A nanobody against a bacterial GIY-YIG domain-containing protein

The surface covered in this design run belongs to a bacterial GIY-YIG domain-containing protein. It takes in strands, helices and connecting loops, and mixes aromatic and aliphatic side chains with charges of both signs.

Target sequence: MYFVYILANTRPTLYIGVTDNLYRRVMEHREGKIEGFTQKYHIHKLVHYEITPYINDAIEREKQLKNWKRAWKLKLIKETNPTLTDLFDQITD

Starting nanobody (VHH): QLQLVESGGGLVQAGGSMRLSCAASRNIRIRFWGWHRQAPGKQRELVAKILGDLTDYADSVKGRFTISRDNTKNTVYLQMNSLKVEDTAVYYCAATEIGGAETYWGQGTQVTVSS

Backbone model:
């Protein structure tokens, strides 16, 4: 399974990524083990994720979401997570 | 499997109007719809998109085209007014279902605007 996910900080600044292991990838972000943009700006709260068995669809979805304006990304997130709650506990349970 | 079926295309005179429809094959919740078009020899381009109450349009169609949806029918519409010859293209609907990362596309419907 492949995951398209969105991380946020408190502003929120948004980051979009793709992985085959959502739990491990988000843990790595939370622990500061991934150098770059998310580490620099403390972007590690999981606010949204989508699932597909097909890597090409995940890649295309990531590209699509990255091209969306901020208001559209926030609207998408808030349809299922209106308070921008950290979803990490849902993927560990 | 989610399938999208477009309808409403055809031939229309410049200045005329046309309404495209796109229906999903299953009764599931679709949160995002888009209309794209591809003219001969050109790349496919986004024409309109809708997410909840947010809508957005390509500059070339603003004020002439309106995207809308009927959630009870899992259907998206594109109302096209004041049509121009340059609007001639194959029009495709696109959708993403809740929780999935897959983009579903319709087969396309031809719109031809004659002068």
């Amino acid at each position: 399974m492949y995951f398209v996910y969105i991380l946020a900080n408190t502003r929120p600044t948004l980051y979009i990524g793709v992985t085959d292991n959502l739990y491990r990838r988000v843990m790595e972000h939370r622990e500061g083990k991934i150098e770059g943009f998310t580490q620099k700006y403390h972007i590690h709260k999981l606010v949204h994720y989508e699932i597909t068995p097909y890597i090409n669809d995940a890649i295309e979805r990531e590209k699509q979401l990255k091209n969306w304006k901020r208001a559209w990304k926030l609207k998408l997130i808030k349809e299922t997570n209106p308070t921008l709650t950290d979803l990490f506990d849902q993927i560990t349970d | 499997q989610l399938q999208l079926v477009e309808s409403g295309g055809g031939l229309v005179q410049a200045g005329g109007s046309m309404r495209l429809s796109c229906a999903a094959s299953r009764n599931i919740r679709i949160r995002f719809w888009g209309w794209h078009r591809q003219a001969p020899g050109k790349q496919r381009e986004l024409v309109a998109k809708i997410l909840g109450d947010l809508t957005d349009y390509a500059d070339s169609v603003k004020g002439r085209f309106t995207i809308s949806r009927d959630n009870t029918k899992n259907t998206v519409y594109l109302q096209m007014n004041s049509l121009k010859v340059e609007d001639t293209a194959v029009y495709y609907c696109a959708a993403t279902e809740i929780g999935g990362a897959e983009t579903y596309w319709g087969q396309g419907t031809q719109v031809t605007v004659s002068s």

All complexes here are predicted, and effects on binding are computed from them, not measured. Numbering runs sequentially along each chain and follows no antibody scheme. Each step mutates the current lead, the best binder so far. At first that is the starting nanobody, which has no reliable placement on the target.

Step 1 makes G100S in CDR3, and predicted affinity is higher. The nanobody now takes a defined pose, with S100 just grazing target E50 and I51. So light a contact hardly explains the gain; replacing a flexible glycine may instead steady the loop. G100S is carried forward.

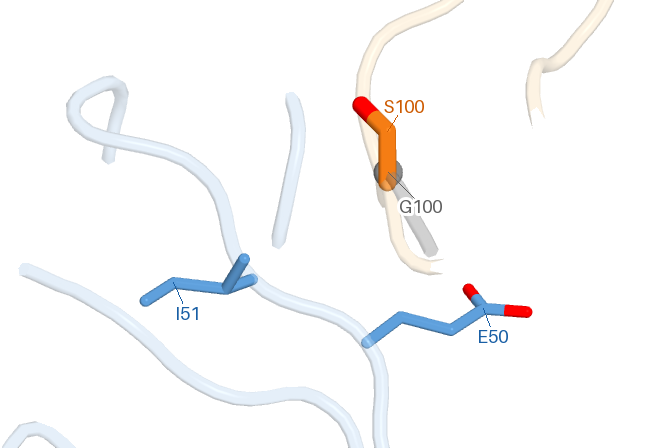
G100S beside target E50 and I51, with the old side chain in gray, the new one in orange and target residues in blue. Only one of the repeated predictions is pictured each time, with dashes for its possible hydrogen bonds; the text follows the consensus of the predictions, so the two can differ.

Step 2 tries A101S in CDR3, which ranks far worse than the current lead. Binder A101 sits against target E50, T52 and R61 and makes a backbone-to-backbone hydrogen bond with target I51. With serine there is no dependable pose. The site probably has little room for an added hydroxyl, which is also costly to bury. A101 stays.

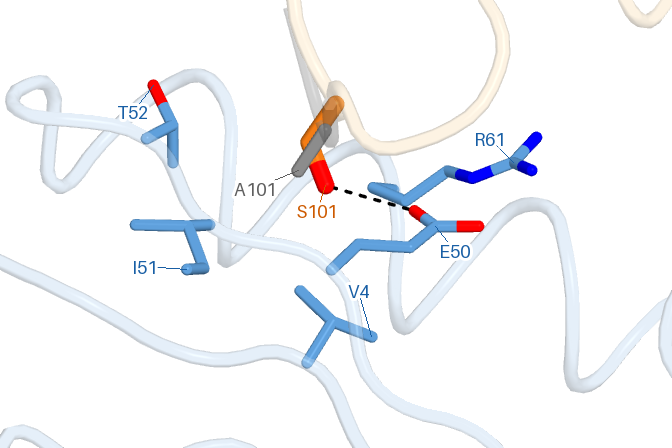
A101S with target V4, E50, I51, T52 and R61.

In step 3, T96N in CDR3 outperforms the current lead in silico. Threonine only brushes target R61, whereas asparagine rests against it. Elsewhere, binder F32 gains contact with target Q64. Binder R31 loses its salt bridge to target E50 and its packing on L76, but also escapes the like charge of R61. The benefit may come from this wider adjustment as well as the new contact. T96N is kept.

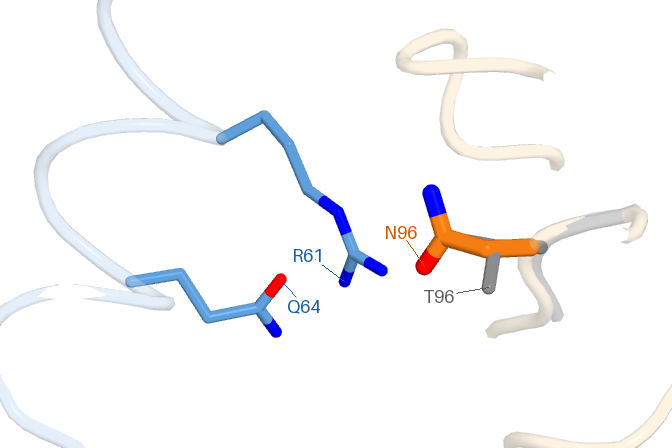
T96N with target R61 and Q64.

Step 4 combines I50V and L51D in CDR2 with G99Y in CDR3, and the variant ranks worse. The pose changes. Binder L51 lies against target W68, W72, K75 and L76, while D51 forms a salt bridge with target R61 instead. Binder V50 loses a faint contact with target W72. Position 99 trades its backbone hydrogen bond to target I51 for packing on target Y49 and L87 and a hydrogen bond to T80. A charge plausibly suits the leucine's greasy patch poorly, but no single mutation can be blamed. None is kept.

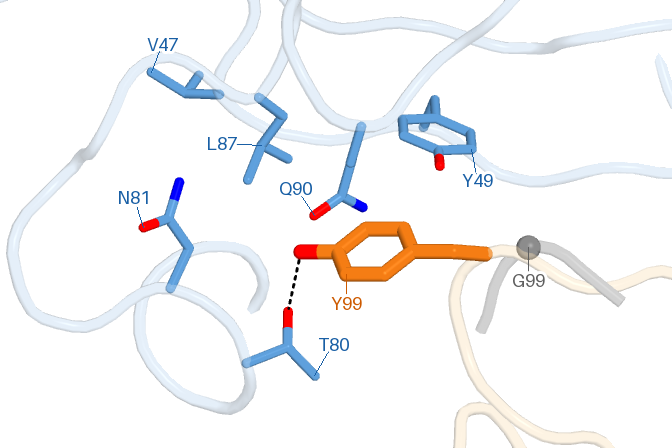
G99Y with target V47, Y49, T80, N81, L87 and Q90, the old binder laid onto the new pose.

With T103H in CDR3, step 5 gives lower predicted affinity. Threonine skims target D57, while histidine leans on target E60 and R61. These contacts do not explain the loss, and T103 remains.

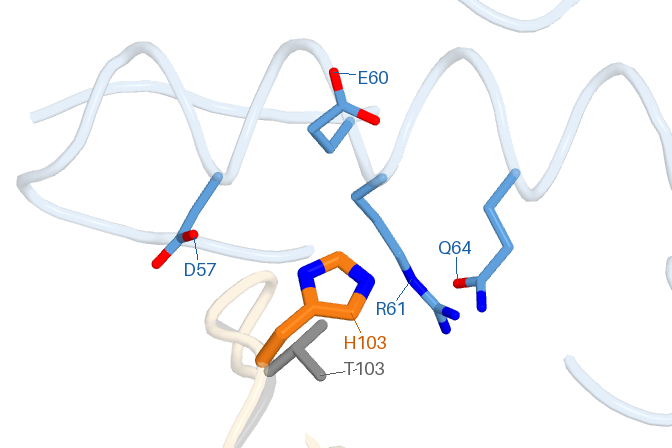
T103H with target D57, E60, R61 and Q64.

Step 6 makes L54G in CDR2, which underperforms heavily in silico. Binder L54 covers target W72 and K75, and the glycine variant cannot be placed reliably. Removing the side chain likely costs nonpolar packing against the tryptophan ring and the lysine's carbon chain, and may loosen the loop. L54 stays.

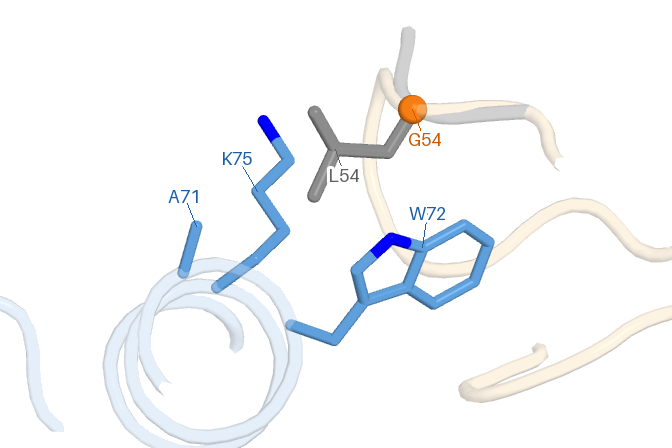
L54G laid onto the earlier design's pose, with target A71, W72 and K75.

Step 7 brings I50Y to CDR2, and predicted affinity is much lower. Binder I50 has only a glancing contact with target W72, yet with tyrosine no clear pose emerges. The larger ring might disturb the shape of CDR2, though the contacts cannot show this. The mutation is dropped.

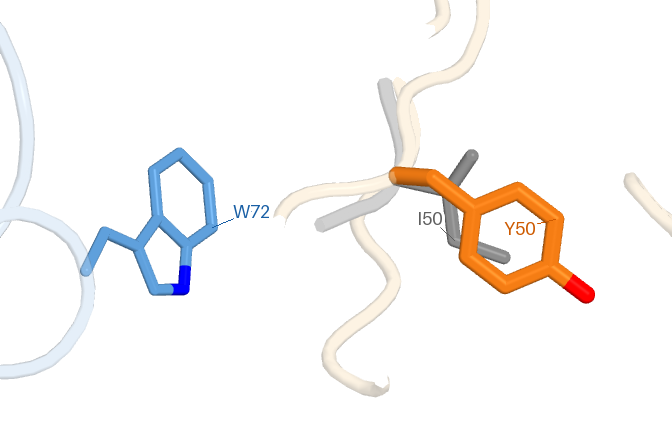
I50Y with target W72.

Step 8 joins I50M and T55M in CDR2 with A101N in CDR3, and the set underperforms in silico. The nanobody adopts another pose, in which neither methionine keeps its predecessor's light contact with target W72. Binder N101 meets target M1, giving up alanine's packing and its backbone bond to target I51. That fits a tight site at position 101, but the effects cannot be separated. The current lead stands.

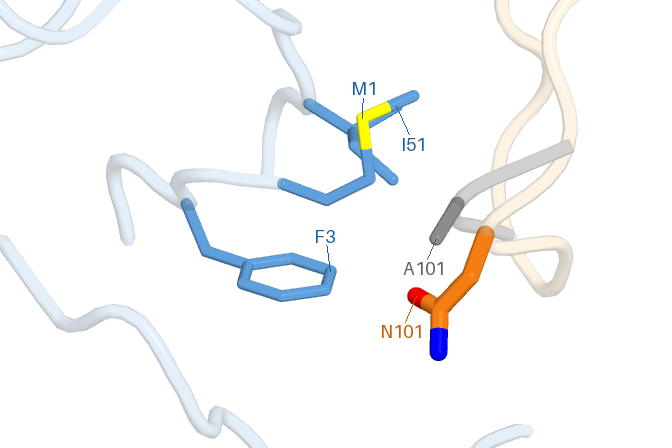
A101N with target M1, F3 and I51, the old binder laid onto the new pose.

In step 9, L51S in CDR2 ranks far worse. Leucine's contacts with target W68, W72, K75 and L76 give way to an uncertain pose. A small polar side chain presumably cannot cover this largely hydrophobic patch. L51 is retained.

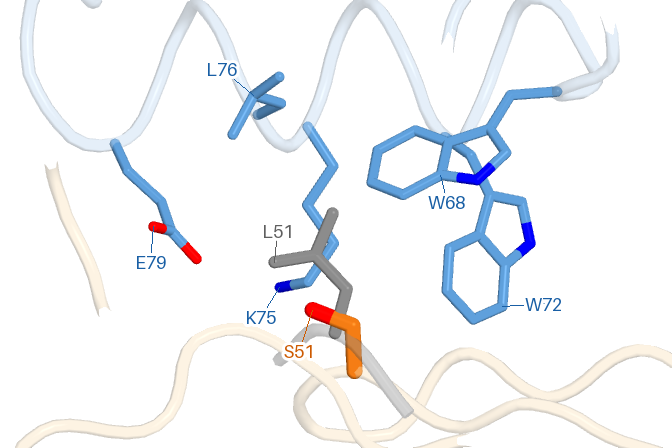
L51S with target W68, W72, K75, L76 and E79.

Step 10 tries G52P in CDR2, and predicted affinity falls sharply. Binder G52 only just reaches target K75, and the proline variant has no trustworthy placement. The loop may need a backbone conformation that glycine allows and proline forbids. G52 stays.

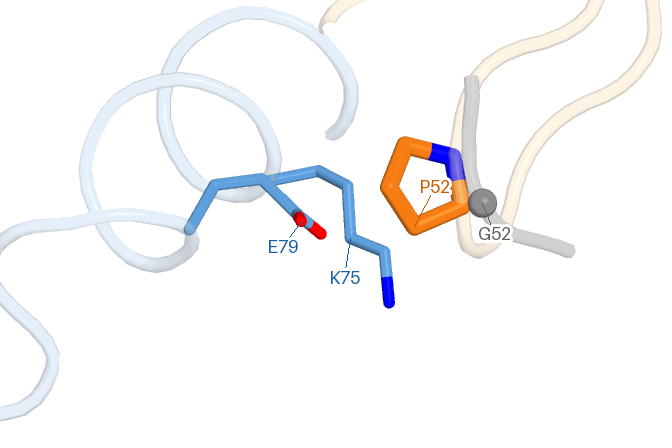
G52P laid onto the earlier design's pose, with target K75 and E79.

Step 11 makes R31S in CDR1, and the design ranks better. Arginine lies against target E79 and forms a salt bridge with it; serine makes a hydrogen bond to the same residue. A short donor may satisfy the carboxylate without the cost of fitting and immobilizing a long side chain. R31S joins the current lead.

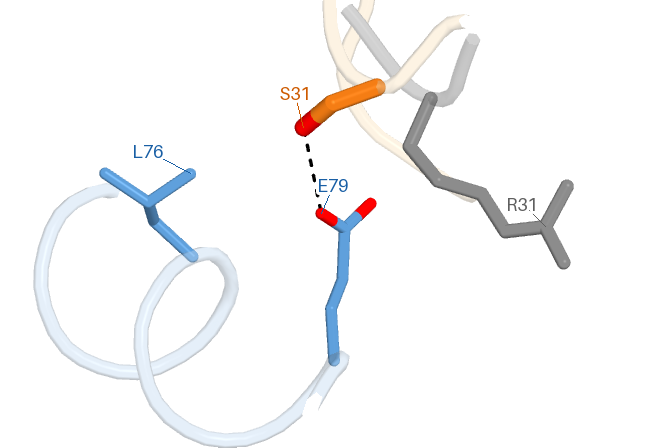
R31S with target L76 and E79.

With A101Y in CDR3, step 12 underperforms by a wide margin in silico. Binder A101 now nestles among target V4, E50, T52 and R61, still bonded to the backbone of target I51. Tyrosine leaves no reliable pose. Taken with the serine result, this suggests room for little more than a methyl group. Alanine is kept.

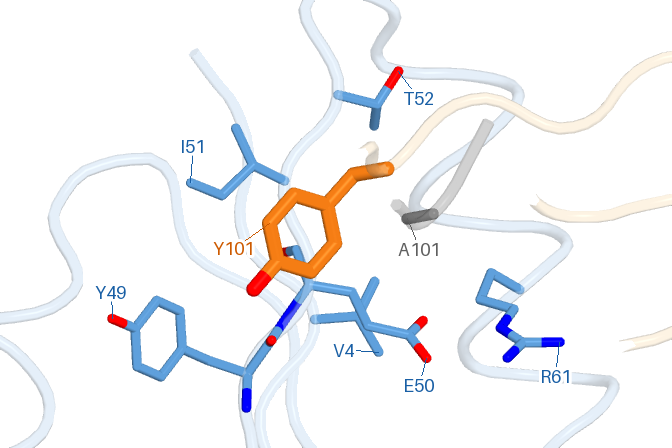
A101Y laid onto the earlier design's pose, with target V4, Y49, E50, I51, T52 and R61.

Step 13 makes L51I in CDR2, and predicted affinity is far lower. Isoleucine touches the same target residues, W68, W72, K75 and L76, but the hydrogen bond from binder S31 to target E79 disappears. Branching nearer the backbone may shift how the loops sit, so shape seems to matter here as well as hydrophobicity. L51 remains.

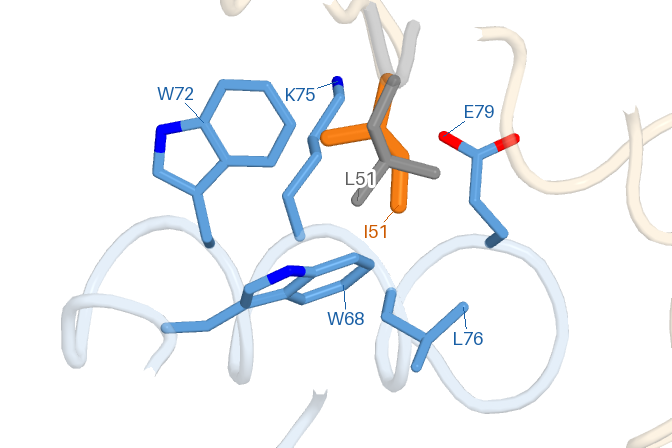
L51I with target W68, W72, K75, L76 and E79.

In step 14, S31W in CDR1 ranks much worse. Tryptophan still hydrogen bonds to target E79 and adds packing against it, so the contacts do not account for the drop. With serine ahead of both arginine and tryptophan, a small side chain appears to be preferred. S31 stays.

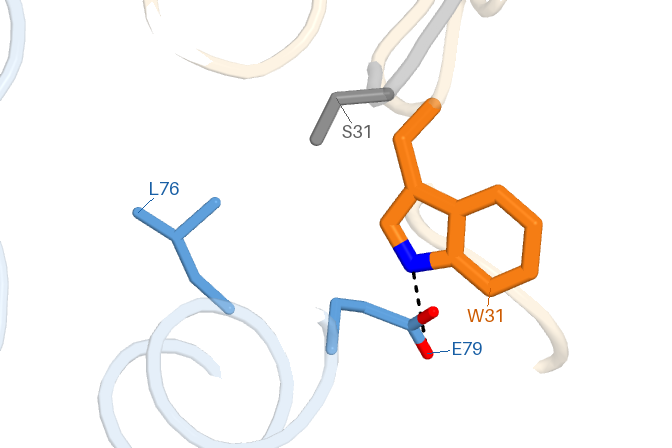
S31W with target L76 and E79.

Step 15 tries N96E in CDR3, which strongly underperforms in silico. Glutamate keeps the packing on target R61 and adds a salt bridge, but binder S31 loses its hydrogen bond to target E79. Accommodating the longer, charged side chain may pull the other end of the interface out of position. N96 is retained.

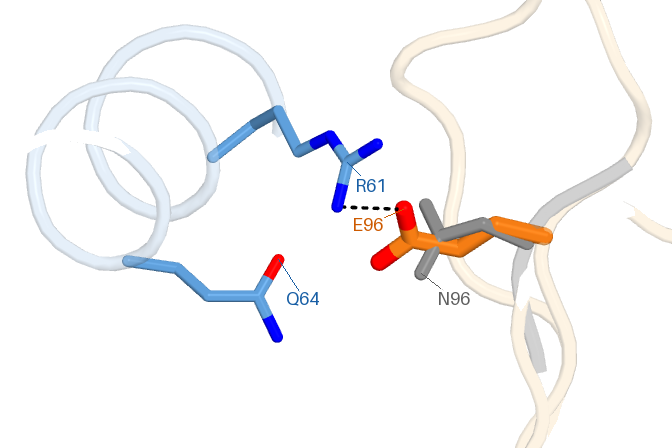
N96E with target R61 and Q64.

Step 16 combines F32Y in CDR1 with G99L and E102Y in CDR3, and predicted affinity is higher. Binder Y32 keeps contact with target W68, gives up W72 and gains a hydrogen bond to Q64. Binder L99 preserves the backbone bond to target I51 and reaches target T80, as binder I98 now does too. Binder E102 lies on target Y54 near the like charge of D57, whereas neutral Y102 rests on both. A new hydrogen bond, added packing and relief of repulsion could each help, but their shares are unknown. All three mutations are carried forward.

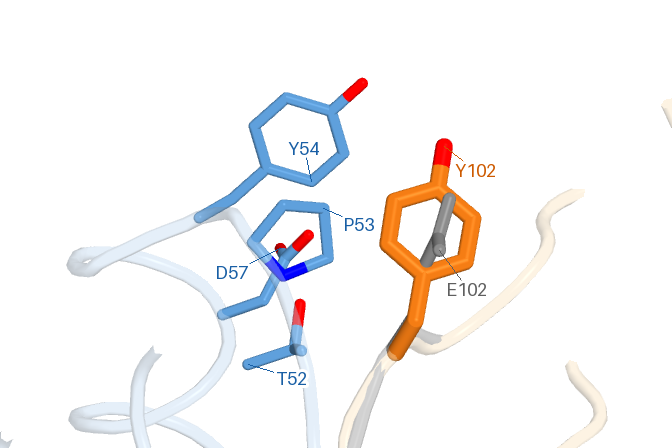
E102Y with target T52, P53, Y54 and D57.

Step 17 makes L54M in CDR2, and the ranking is essentially unchanged. Methionine keeps leucine's contacts with target W72 and K75 and extends to A71, with no evident benefit. Either nonpolar side chain seems adequate, and the current lead keeps L54.

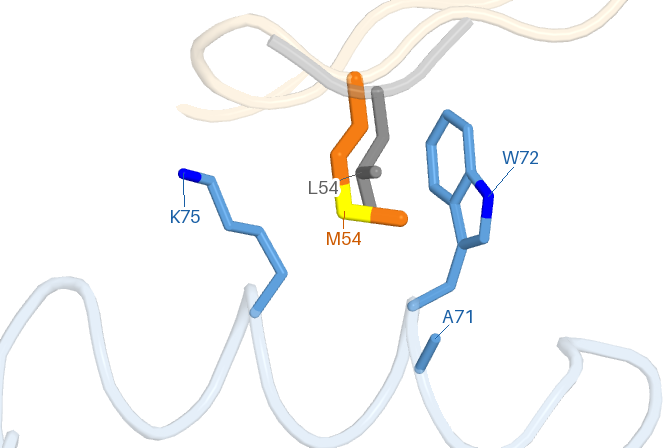
L54M with target A71, W72 and K75.

The best design overall is the one from step 16, carrying R31S, F32Y, T96N, G99L, G100S and E102Y. It ranks far better than the starting nanobody, and its interface is predicted with confidence.

Final sequence: QLQLVESGGGLVQAGGSMRLSCAASRNIRISYWGWHRQAPGKQRELVAKILGDLTDYADSVKGRFTISRDNTKNTVYLQMNSLKVEDTAVYYCAANEILSAYTYWGQGTQVTVSS

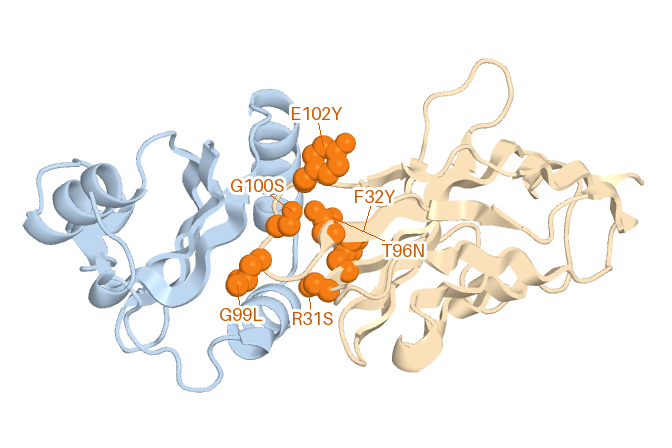
The final complex, with the target in pale blue, the binder in pale orange and side chains that differ from the start as orange spheres.

The predictions favor a binder that holds a strand of this target with CDR3 and its tryptophan-rich patch with CDR2. In CDR3, L99 and A101 pair with the backbone of target I51, and alanine is preferred at 101, where space appears tight. Serine is favored over glycine at 100, and neutral asparagine at 96 against target R61. The best design also sets binder I98 and L99 against target T80, Y102 against target Y54 and D57, and Y32 against target Q64 and W68, though the mutations at 32, 99 and 102 are supported only as a group.

In CDR2, the predictions favor leucine specifically at 51, against target W68, W72, K75 and L76, and leucine or methionine at 54. Binder K49 lies on target W72 and binder D53 forms a salt bridge with target K75, though neither is tested by mutation. In CDR1, a small hydrogen-bond donor at 31 suits target E79.

The changes to avoid, by these predictions, are larger side chains at binder position 101, small, polar or beta-branched ones at 51, glycine at 54, proline at 52, tyrosine at 50, bulk at 31, glutamate at 96 and histidine at 103. Several of these add packing or a salt bridge and still rank worse, so a new contact seems worth having only when the rest of the interface accommodates it.